A surface that mixes oily patches with charged groups sets a binder two competing tasks. It has to cover leucines and aromatic rings, yet offer a partner to any charge it takes out of water. This site on the PGDYG protein from Roseateles asaccharophilus posed that problem for a 70-residue helical minibinder.

Target sequence: MSGPPVPLRFRARAEAGFVLSPAQYPALRRVRKRPVEVMVEPVLRPLQLQTPEGPLQLLPGDVILDDGDGRRWGMSRAQLMRRYDCLDPSGQRWRSRPLQAQALQPAQAFEVQLFLHQSALLQGQPDDWLLDYGDGSLGVVAGDVFALSYEILEESV

Starting binder: MREEVLAKAREYRSGLPPDERTARLFSRLSEKIRSAKSEEKLEEVAEVLEIWIDKDPDPSYLRALIAYLE

Folding the sequences together gives this model.
């Protein structure tokens, strides 16, 4: 290896489909983000919700989510409907939709290029996971976040 | 332009549960958006946010946008 080493780099695509081939990457795993159940409260009057980055303004029609573990956050009802399924007729209990992906832990530093024309690079550390969502996009999930939030499905890719 | 990009970033952030790591990433992204000198980069950040705002949000995209604006 001469000069500075070329970093390991993966490239997102503009077209739908998996970017990574199991033939090229036999260590690919199928993974699923663990669903999260939340309780949902409607916002009836303008209010500010305290968050770690400061107050968040919520308007009537927005919702507050509560994970039962002391975390509360807000979003529009449209966002709730896009990301969660309602579990009961009262509209209070919701579950995040499961996300399946293929994933690879490269065990070395790596980069992910997000754009075809201009590089926006995700940086991956050796313990991080590269996720391939099957729509051309790629993501990097920190190793500790992956351990908490994702499960590896037992079947081969 | 900056205010529109900040609004899109806030909408993306609202899809993520609050924790200290995510809050730090959002605050840092907000700083980079406010200080960015390139209108082209801000437009590209807005396009990325628009494409991914409806996906299952992940903090890694905040890191990527921060790095892009650095």
């Amino acid at each position: 290896m001469s000069g500075p080493p070329v970093p390991l780099r993966f490239r997102a695509r503009a077209e739908a489909g998996f970017v990574l081939s199991p033939a090229q990457y036999p260590a690919l795993r199928r993974v699923r983000k663990r669903p999260v159940e939340v309780m949902v409260e409607p916002v009836l009057r303008p209010l500010q919700l305290q968050t770690p980055e400061g107050p968040l303004q919520l308007l009537p029609g927005d919702v507050i989510l509560d994970d039962g573990d002391g975390r509360r956050w807000g979003m529009s009802r449209a966002q709730l409907m896009r990301r969660y399924d309602c579990l009961d007729p009262s509209g209070q209990r919701w579950r995040s939709r499961p996300l399946q992906a293929q994933a690879l832990q490269p065990a070395q530093a790596f980069e992910v290029q997000l754009f075809l024309h201009q590089s926006a690079l995700l940086q991956g550390q050796p313990d991080d996971w590269l996720l391939d969502y099957g729509d051309g996009s790629l993501g990097v999930v920190a190793g500790d976040v992956f351990a908490l939030s994702y499960e590896i499905l037992e079947e081969s890719v | 332009m900056r205010e529109e990009v900040l609004a899109k970033a806030r909408e993306y952030r609202s899809g993520l549960p609050p924790d200290e790591r995510t809050a730090r990433l959002f605050s840092r992204l907000s700083e980079k958006i406010r200080s960015a000198k390139s209108e082209e980069k801000l437009e590209e950040v807005a396009e990325v946010l628009e494409i991914w705002i409806d996906k299952d949000p992940d903090p890694s995209y905040l890191r990527a946008l921060i790095a892009y604006l650095e």

Every structure and outcome here was computed, and no binding was measured. Swaps always refer to the binder, and each variant was compared with the working design, the best one up to that point.

## Variant 1: Positions 53 and 55

Ile53Ala/Lys55His changed a loop where both residues made backbone hydrogen bonds to target Arg83. Lys55 also formed a salt bridge with target Asp135 and a hydrogen bond with Ser137. Predicted binding was reduced, and the binder could not be placed reliably. Histidine is shorter than lysine and mostly uncharged, so it may have been a poor partner for Asp135, though the two swaps were not separated.

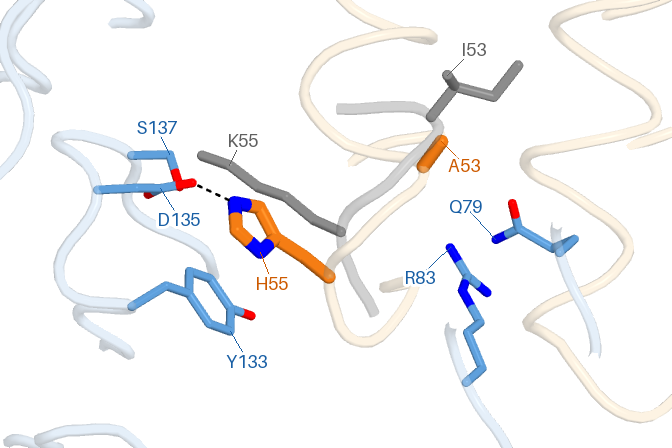
Lys55His and Ile53Ala near target Arg83, Asp135 and Ser137, with old side chains in gray, new ones in orange and target residues in blue. These views use one predicted model apiece and draw its polar contacts as dashes; a bond that most other predictions lack is treated as absent in the text.

## Variant 2: A hydroxyl and two similar side chains

In Ala23Ser/Ile53Val/Asp56Glu, the alanine had rested against target Pro52 and Glu53, the isoleucine's backbone had bonded to Arg83, and the aspartate had paired with Lys33. Predicted binding was essentially unchanged. Ser23 added a hydrogen bond to target Glu53, Val53 only grazed the target, and Glu56 kept the salt bridge. Small gains and losses may have cancelled, and the starting design stayed.

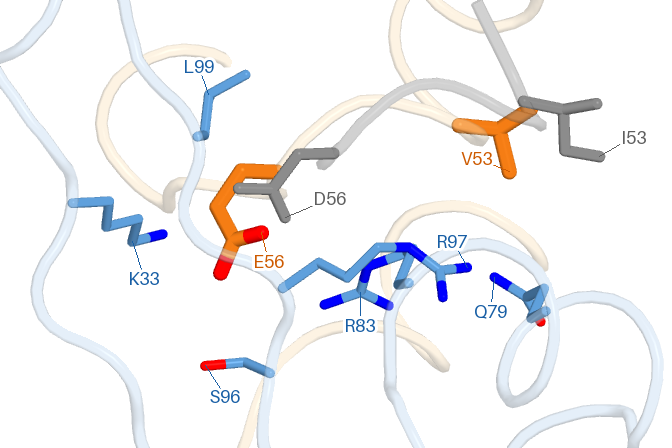
Asp56Glu and Ile53Val with target Lys33, Gln79, Arg83 and Leu99.

## Variant 3: Arginine 13

Arg13Ile removed the first helix's salt bridge to target Glu53. The modelled interaction held about steady. Ile13 lay against the same glutamate, suggesting that the charge pair was dispensable. The swap was not kept.

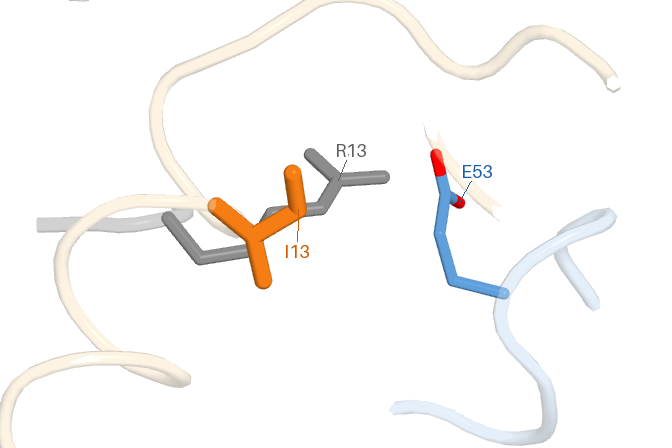
Arg13Ile beside target Glu53.

## Variant 4: Alanine at 44

Glu44Ala shortened a third-helix residue that had leaned on target Gln118. It made no real predicted difference and was set aside. Ala44 and binder Glu47 both met target His117, so this patch apparently did not need a long side chain at 44.

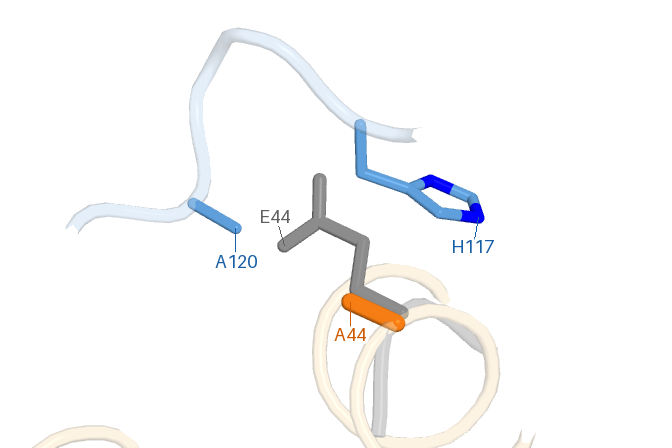
Glu44Ala near target His117 and Ala120, with the old binder laid onto the new pose.

## Variant 5: Positions 44 and 53

Glu44His/Ile53Glu revisited the residues touching target Gln118 and Arg83. Predicted binding stayed level, and neither swap was adopted. His44 hydrogen-bonded to target His117, while the new glutamate kept the backbone bond and added a salt bridge to target Arg82. Such bonds may barely repay the cost of stripping water from polar groups.

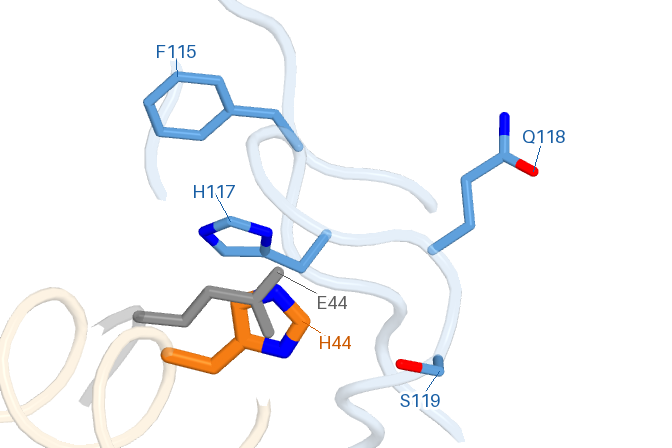
Glu44His with target Phe115, His117, Gln118 and Ser119.

## Variant 6: Proline 18

Pro18Arg replaced a loop residue nestled among target Pro52, Arg71, Arg72 and Trp73. The swap was expected to hurt, and no trustworthy pose emerged. A compact, rigid ring probably suited this spot better than a long cation placed near the target's arginines.

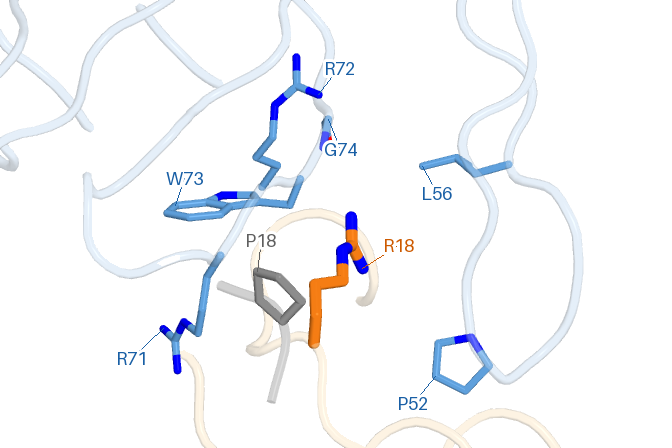
Pro18Arg with target Pro52, Arg71, Arg72 and Trp73.

## Variant 7: Positions 52 and 57

Trp52Tyr/Pro57Asp altered a third-helix tryptophan lying on target Leu114 and a loop proline touching Arg83. The pair brought a predicted gain and became the working design.

Tyr52 kept the leucine contact and hydrogen-bonded to the backbone of target Leu138, while Asp57 bonded to target Tyr133 and Tyr150. Binder Asp58 also reached the backbone of target Ala142, although binder Arg21 lost its salt bridge to Asp144. The new hydrogen bonds plausibly helped, but neither swap can take the credit alone.

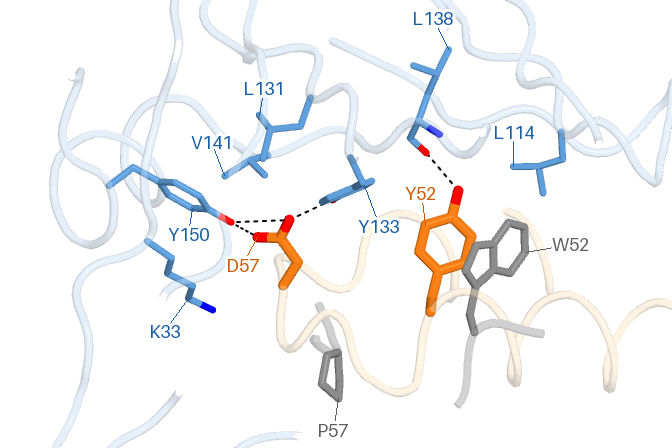
Trp52Tyr and Pro57Asp with target Leu114, Tyr133, Leu138 and Tyr150.

## Variant 8: Positions 13, 19 and 23

Arg13Leu/Asp19His/Ala23Leu changed the arginine paired with target Glu53, an aspartate grazing Pro52 and an alanine against Glu53. The modelled interaction got weaker. Leu13 and His19 found no stable partners, and Leu23 covered target Pro52 as binder Pro18 lost touch with it. Since removing Arg13's charge had been tolerated before, crowding by Leu23 was one possible cause.

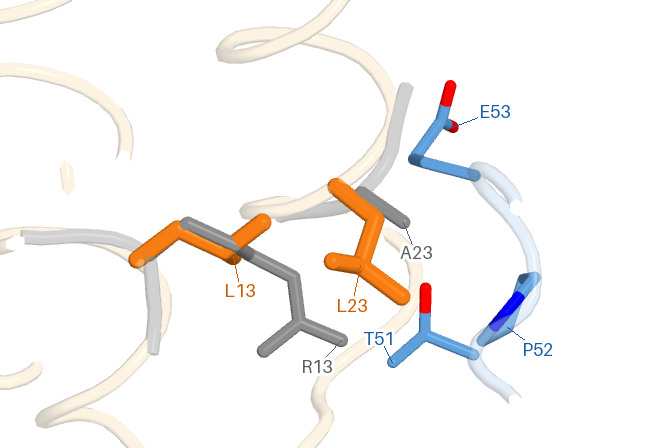
Ala23Leu and Arg13Leu near target Thr51, Pro52 and Glu53.

## Variant 9: Serine 27

Ser27Ala took the hydroxyl off a second-helix residue that brushed target Glu53. Predicted binding hardly moved, so the serine stayed. Ala27 bonded to that glutamate through its backbone, and binder Phe26 regained contact with it, apparently to little effect.

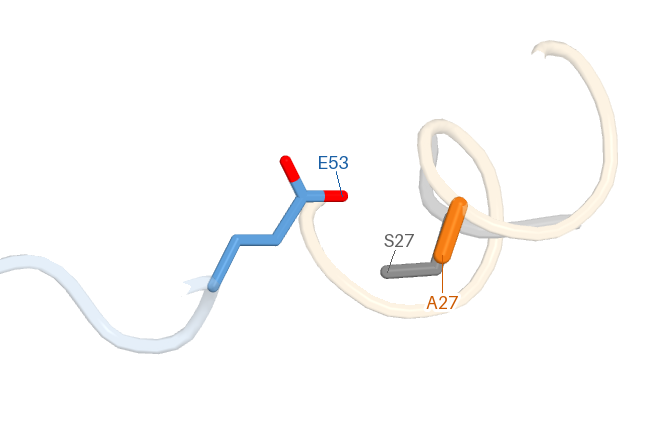
Ser27Ala beside target Glu53.

## Variant 10: Position 18 in a new background

Pro18Arg was now applied to the design carrying Tyr52 and Asp57, where the proline still sat among target Pro52, Arg71, Arg72 and Trp73. It was predicted to diminish binding here too. Arg18 touched target Thr51 and Trp73 but left the proline's other partners, and binder Glu11 lost its backbone bond to target Gln79. A poor local fit may have shifted the neighboring helix.

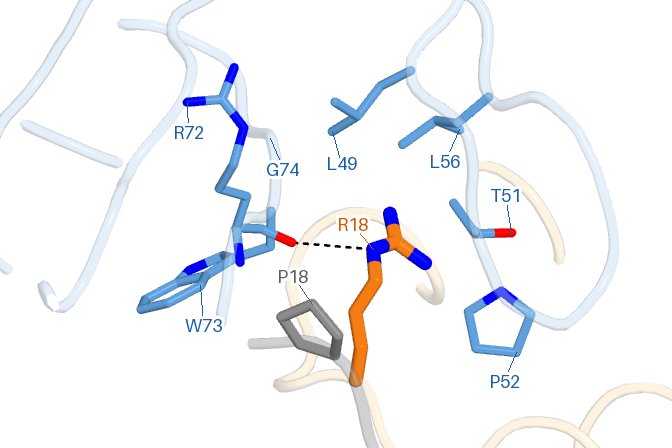
Pro18Arg with target Thr51, Pro52, Arg72 and Trp73.

## Variant 11: Positions 47 and 55

Glu47Tyr/Lys55Glu replaced a glutamate at the fringe of target Leu116 and the lysine engaging target Tyr133, Asp135 and Ser137. A large predicted loss followed, with no dependable placement of the binder. An acid facing Asp135 would turn attraction into repulsion, although the tyrosine could have contributed.

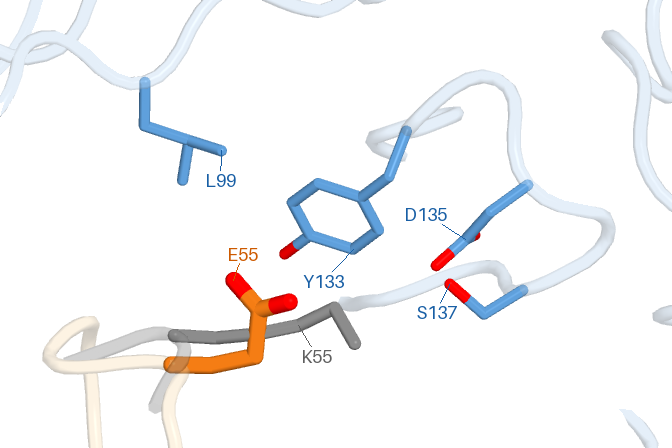
Lys55Glu with target Tyr133, Asp135 and Ser137.

## Variant 12: Positions 44 and 55

Glu44Ser/Lys55Glu combined the same charge reversal with a swap at Glu44, which by now hydrogen-bonded to target His117. Predicted binding fell sharply, and the pose was again uncertain. Position 44 had accepted alanine and histidine, making the shared Lys55Glu the likelier cause.

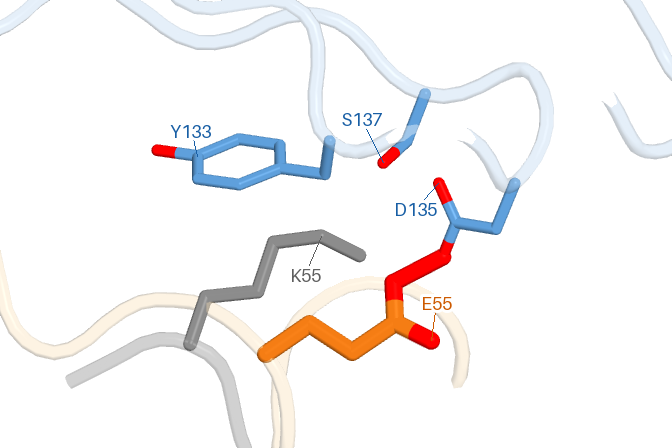
Lys55Glu shown with target Tyr133, Asp135 and Ser137.

## Variant 13: Tyrosine 61

Tyr61Leu changed a fourth-helix residue that made only glancing contact with target Leu122. Predicted binding improved, and the swap joined the working design.

Leu61 settled against Leu122, probably because its branched, nonpolar side chain fitted there better than a flat ring. Distant contacts shifted too. Binder Arg10 reached target Glu53 and Leu56, while binder Pro17 and Pro18 gave up Trp73 and Arg72, respectively, so some of the gain may have come from the whole binder reseating.

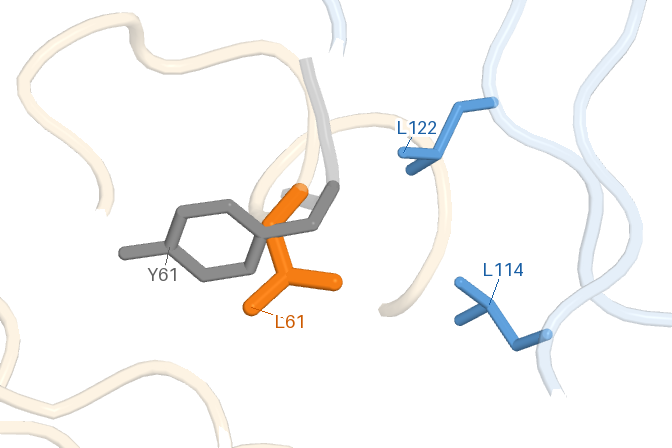
Tyr61Leu with target Leu114 and Leu122.

## Variant 14: Three aromatic rings

Arg13Tyr/Pro18Phe/Asp57Tyr replaced the partners of target Glu53, of Arg71 and Trp73, and of Lys33 and Tyr150, respectively. The modelled interaction became much weaker. Tyr13 scarcely reached the target, Phe18 lay against target Leu49, Arg72 and Trp73, and Tyr57 turned to Arg83. Binder Arg10 also lost its salt bridge. The rings found some contacts, but these seemingly could not replace the lost charge pairs and the proline's fit.

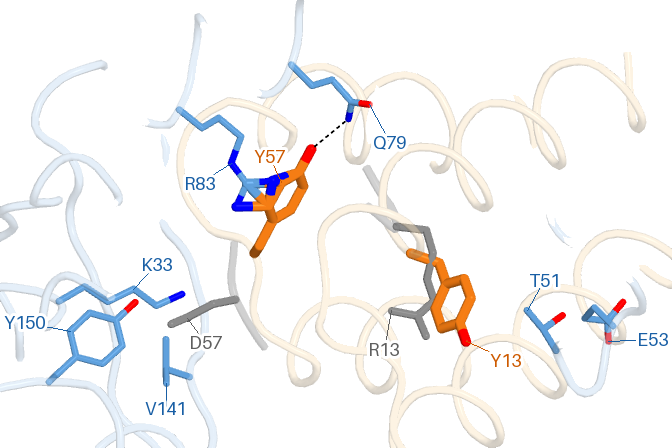
Asp57Tyr and Arg13Tyr with target Lys33, Glu53, Arg83 and Tyr150.

## Variant 15: Positions 19, 23 and 54

In Asp19Ser/Ala23Phe/Asp54Glu, the old residues had skimmed target Pro52, rested on Pro52 and Glu53, and paired with Arg82. The combination was expected to hurt badly. Ser19 made no lasting contact, and Glu54 kept the salt bridge but left target Arg83. Phe23 occupied the alanine's site while binder Arg10 and Phe26 lost their hold nearby. As with leucine, bulk at 23 may have pushed neighbors away, though no variant isolated it.

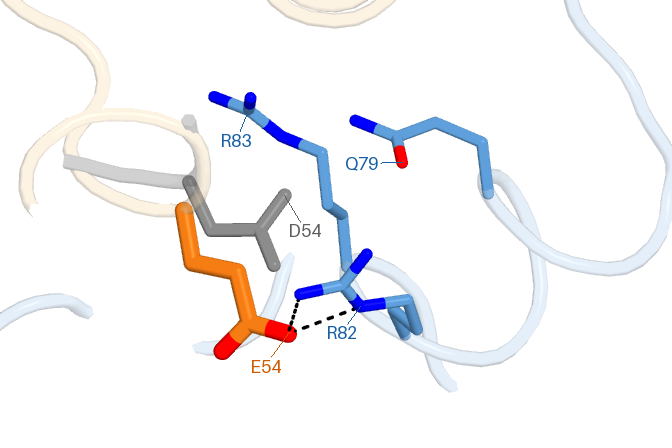
Asp54Glu with target Gln79, Arg82 and Arg83.

## Variant 16: Positions 16, 20 and 59

Leu16Ser/Glu20Pro/Pro59Glu involved two residues with no consistent target contact and a glutamate, Glu20, that just reached target Pro52. Together the swaps were predicted to boost binding, and all were carried forward.

Ser16 lightly touched target Trp73, and the other two stayed clear, so direct contacts do not explain the gain. Binder Pro17 and Pro18, however, picked up contacts along target Arg71, Arg72 and Trp73, while binder Asp58 let go of the target. Proline often suits the start of a helix, and Pro20 may have helped shape the preceding loop.

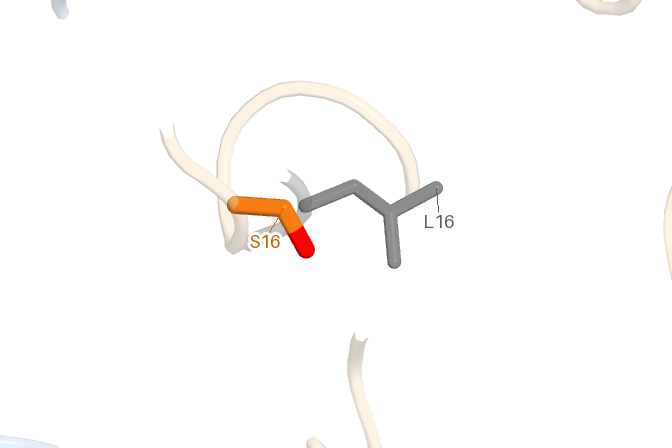
Leu16Ser, with no target residue close enough to be drawn.

## Variant 17: Leucine at 55

Lys55Leu changed only the lysine that lay along target Tyr133 and bonded to Asp135 and Ser137. The result was a predicted loss. Leu55 touched target Leu99 and Tyr133 but could make neither polar bond. Together with the histidine and glutamate variants, this pointed to the lysine's charged tip as the important feature.

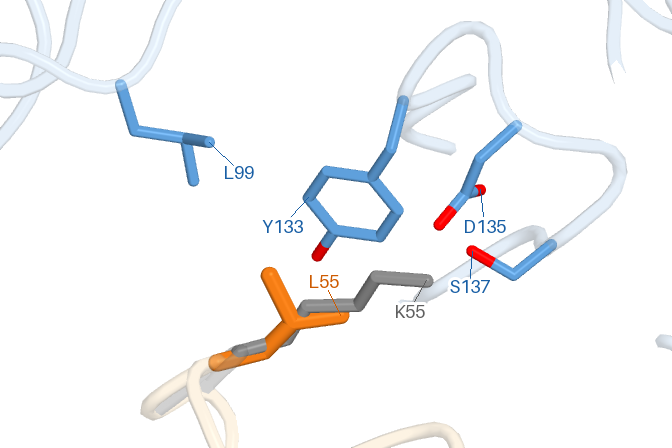
Lys55Leu with target Leu99, Tyr133, Asp135 and Ser137.

## Variant 18: Glutamate 47

Glu47Lys reversed the charge of a residue just within reach of target Leu116. Predicted binding was about the same, and the swap was left out. Lys47 rested on the leucine, and with no charged partner there, the sign probably mattered little.

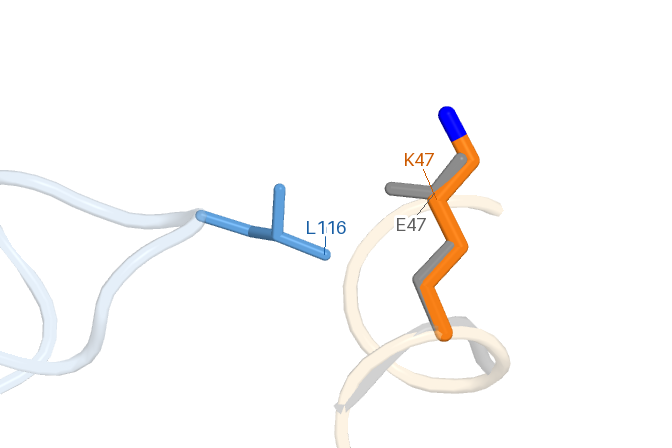
Glu47Lys beside target Leu116.

## Variant 19: Positions 56, 61 and 64

Asp56Asn/Leu61Phe/Ala64Pro changed the aspartate bridging target Lys33 and Arg83, along with the leucine and alanine on target Leu122. Predicted binding dropped steeply, and the binder had no convincing pose. Each swap was a plausible cause: asparagine removed a charge, phenylalanine restored a ring at 61, and proline could disrupt the fourth helix.

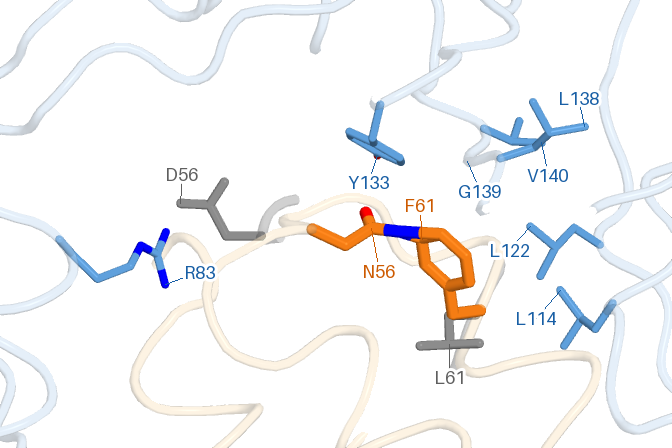
Leu61Phe and Asp56Asn near target Arg83, Leu114 and Leu122, with the variant laid onto the earlier design's pose.

## The resulting design

The best design was variant 16, carrying Leu16Ser/Glu20Pro/Trp52Tyr/Pro57Asp/Pro59Glu/Tyr61Leu. It showed a large predicted gain over the start, with a confidently modelled interface.

Final binder: MREEVLAKAREYRSGSPPDPRTARLFSRLSEKIRSAKSEEKLEEVAEVLEIYIDKDDDESLLRALIAYLE

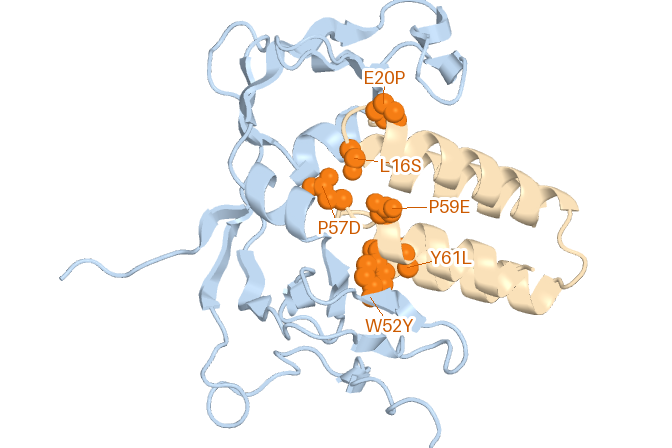
The whole complex, with the target in pale blue, the binder in pale orange and side chains that differ from the start as orange spheres.

## What this target wants

The predictions favored a lysine at binder position 55, facing target Asp135 and Ser137, and a proline at 18 against target Pro52 and Arg71 through Trp73. The modelled interface also used acids at 54 and 56 to meet target Arg82, Arg83 and Lys33, with glutamate tolerated at 56.

On the nonpolar patch, the predictions favored leucine at 61 beside a small Ala64, both against target Leu122. Tyr52 combined packing on target Leu114 with a hydrogen bond to the Leu138 backbone. It arrived with Asp57, whose own contacts did not persist in the final model. Ser16, Pro20 and Glu59 were favored as a group, perhaps through binder shape.

Positions 13, 27, 44, 47 and 53 accepted some changes without predicted benefit. The clearest things to avoid were removing or reversing the charge at 55 and putting arginine at 18. Less certainly, the predictions argued against bulk at 23, aromatic rings at 18 or 61, and proline within the fourth helix at 64.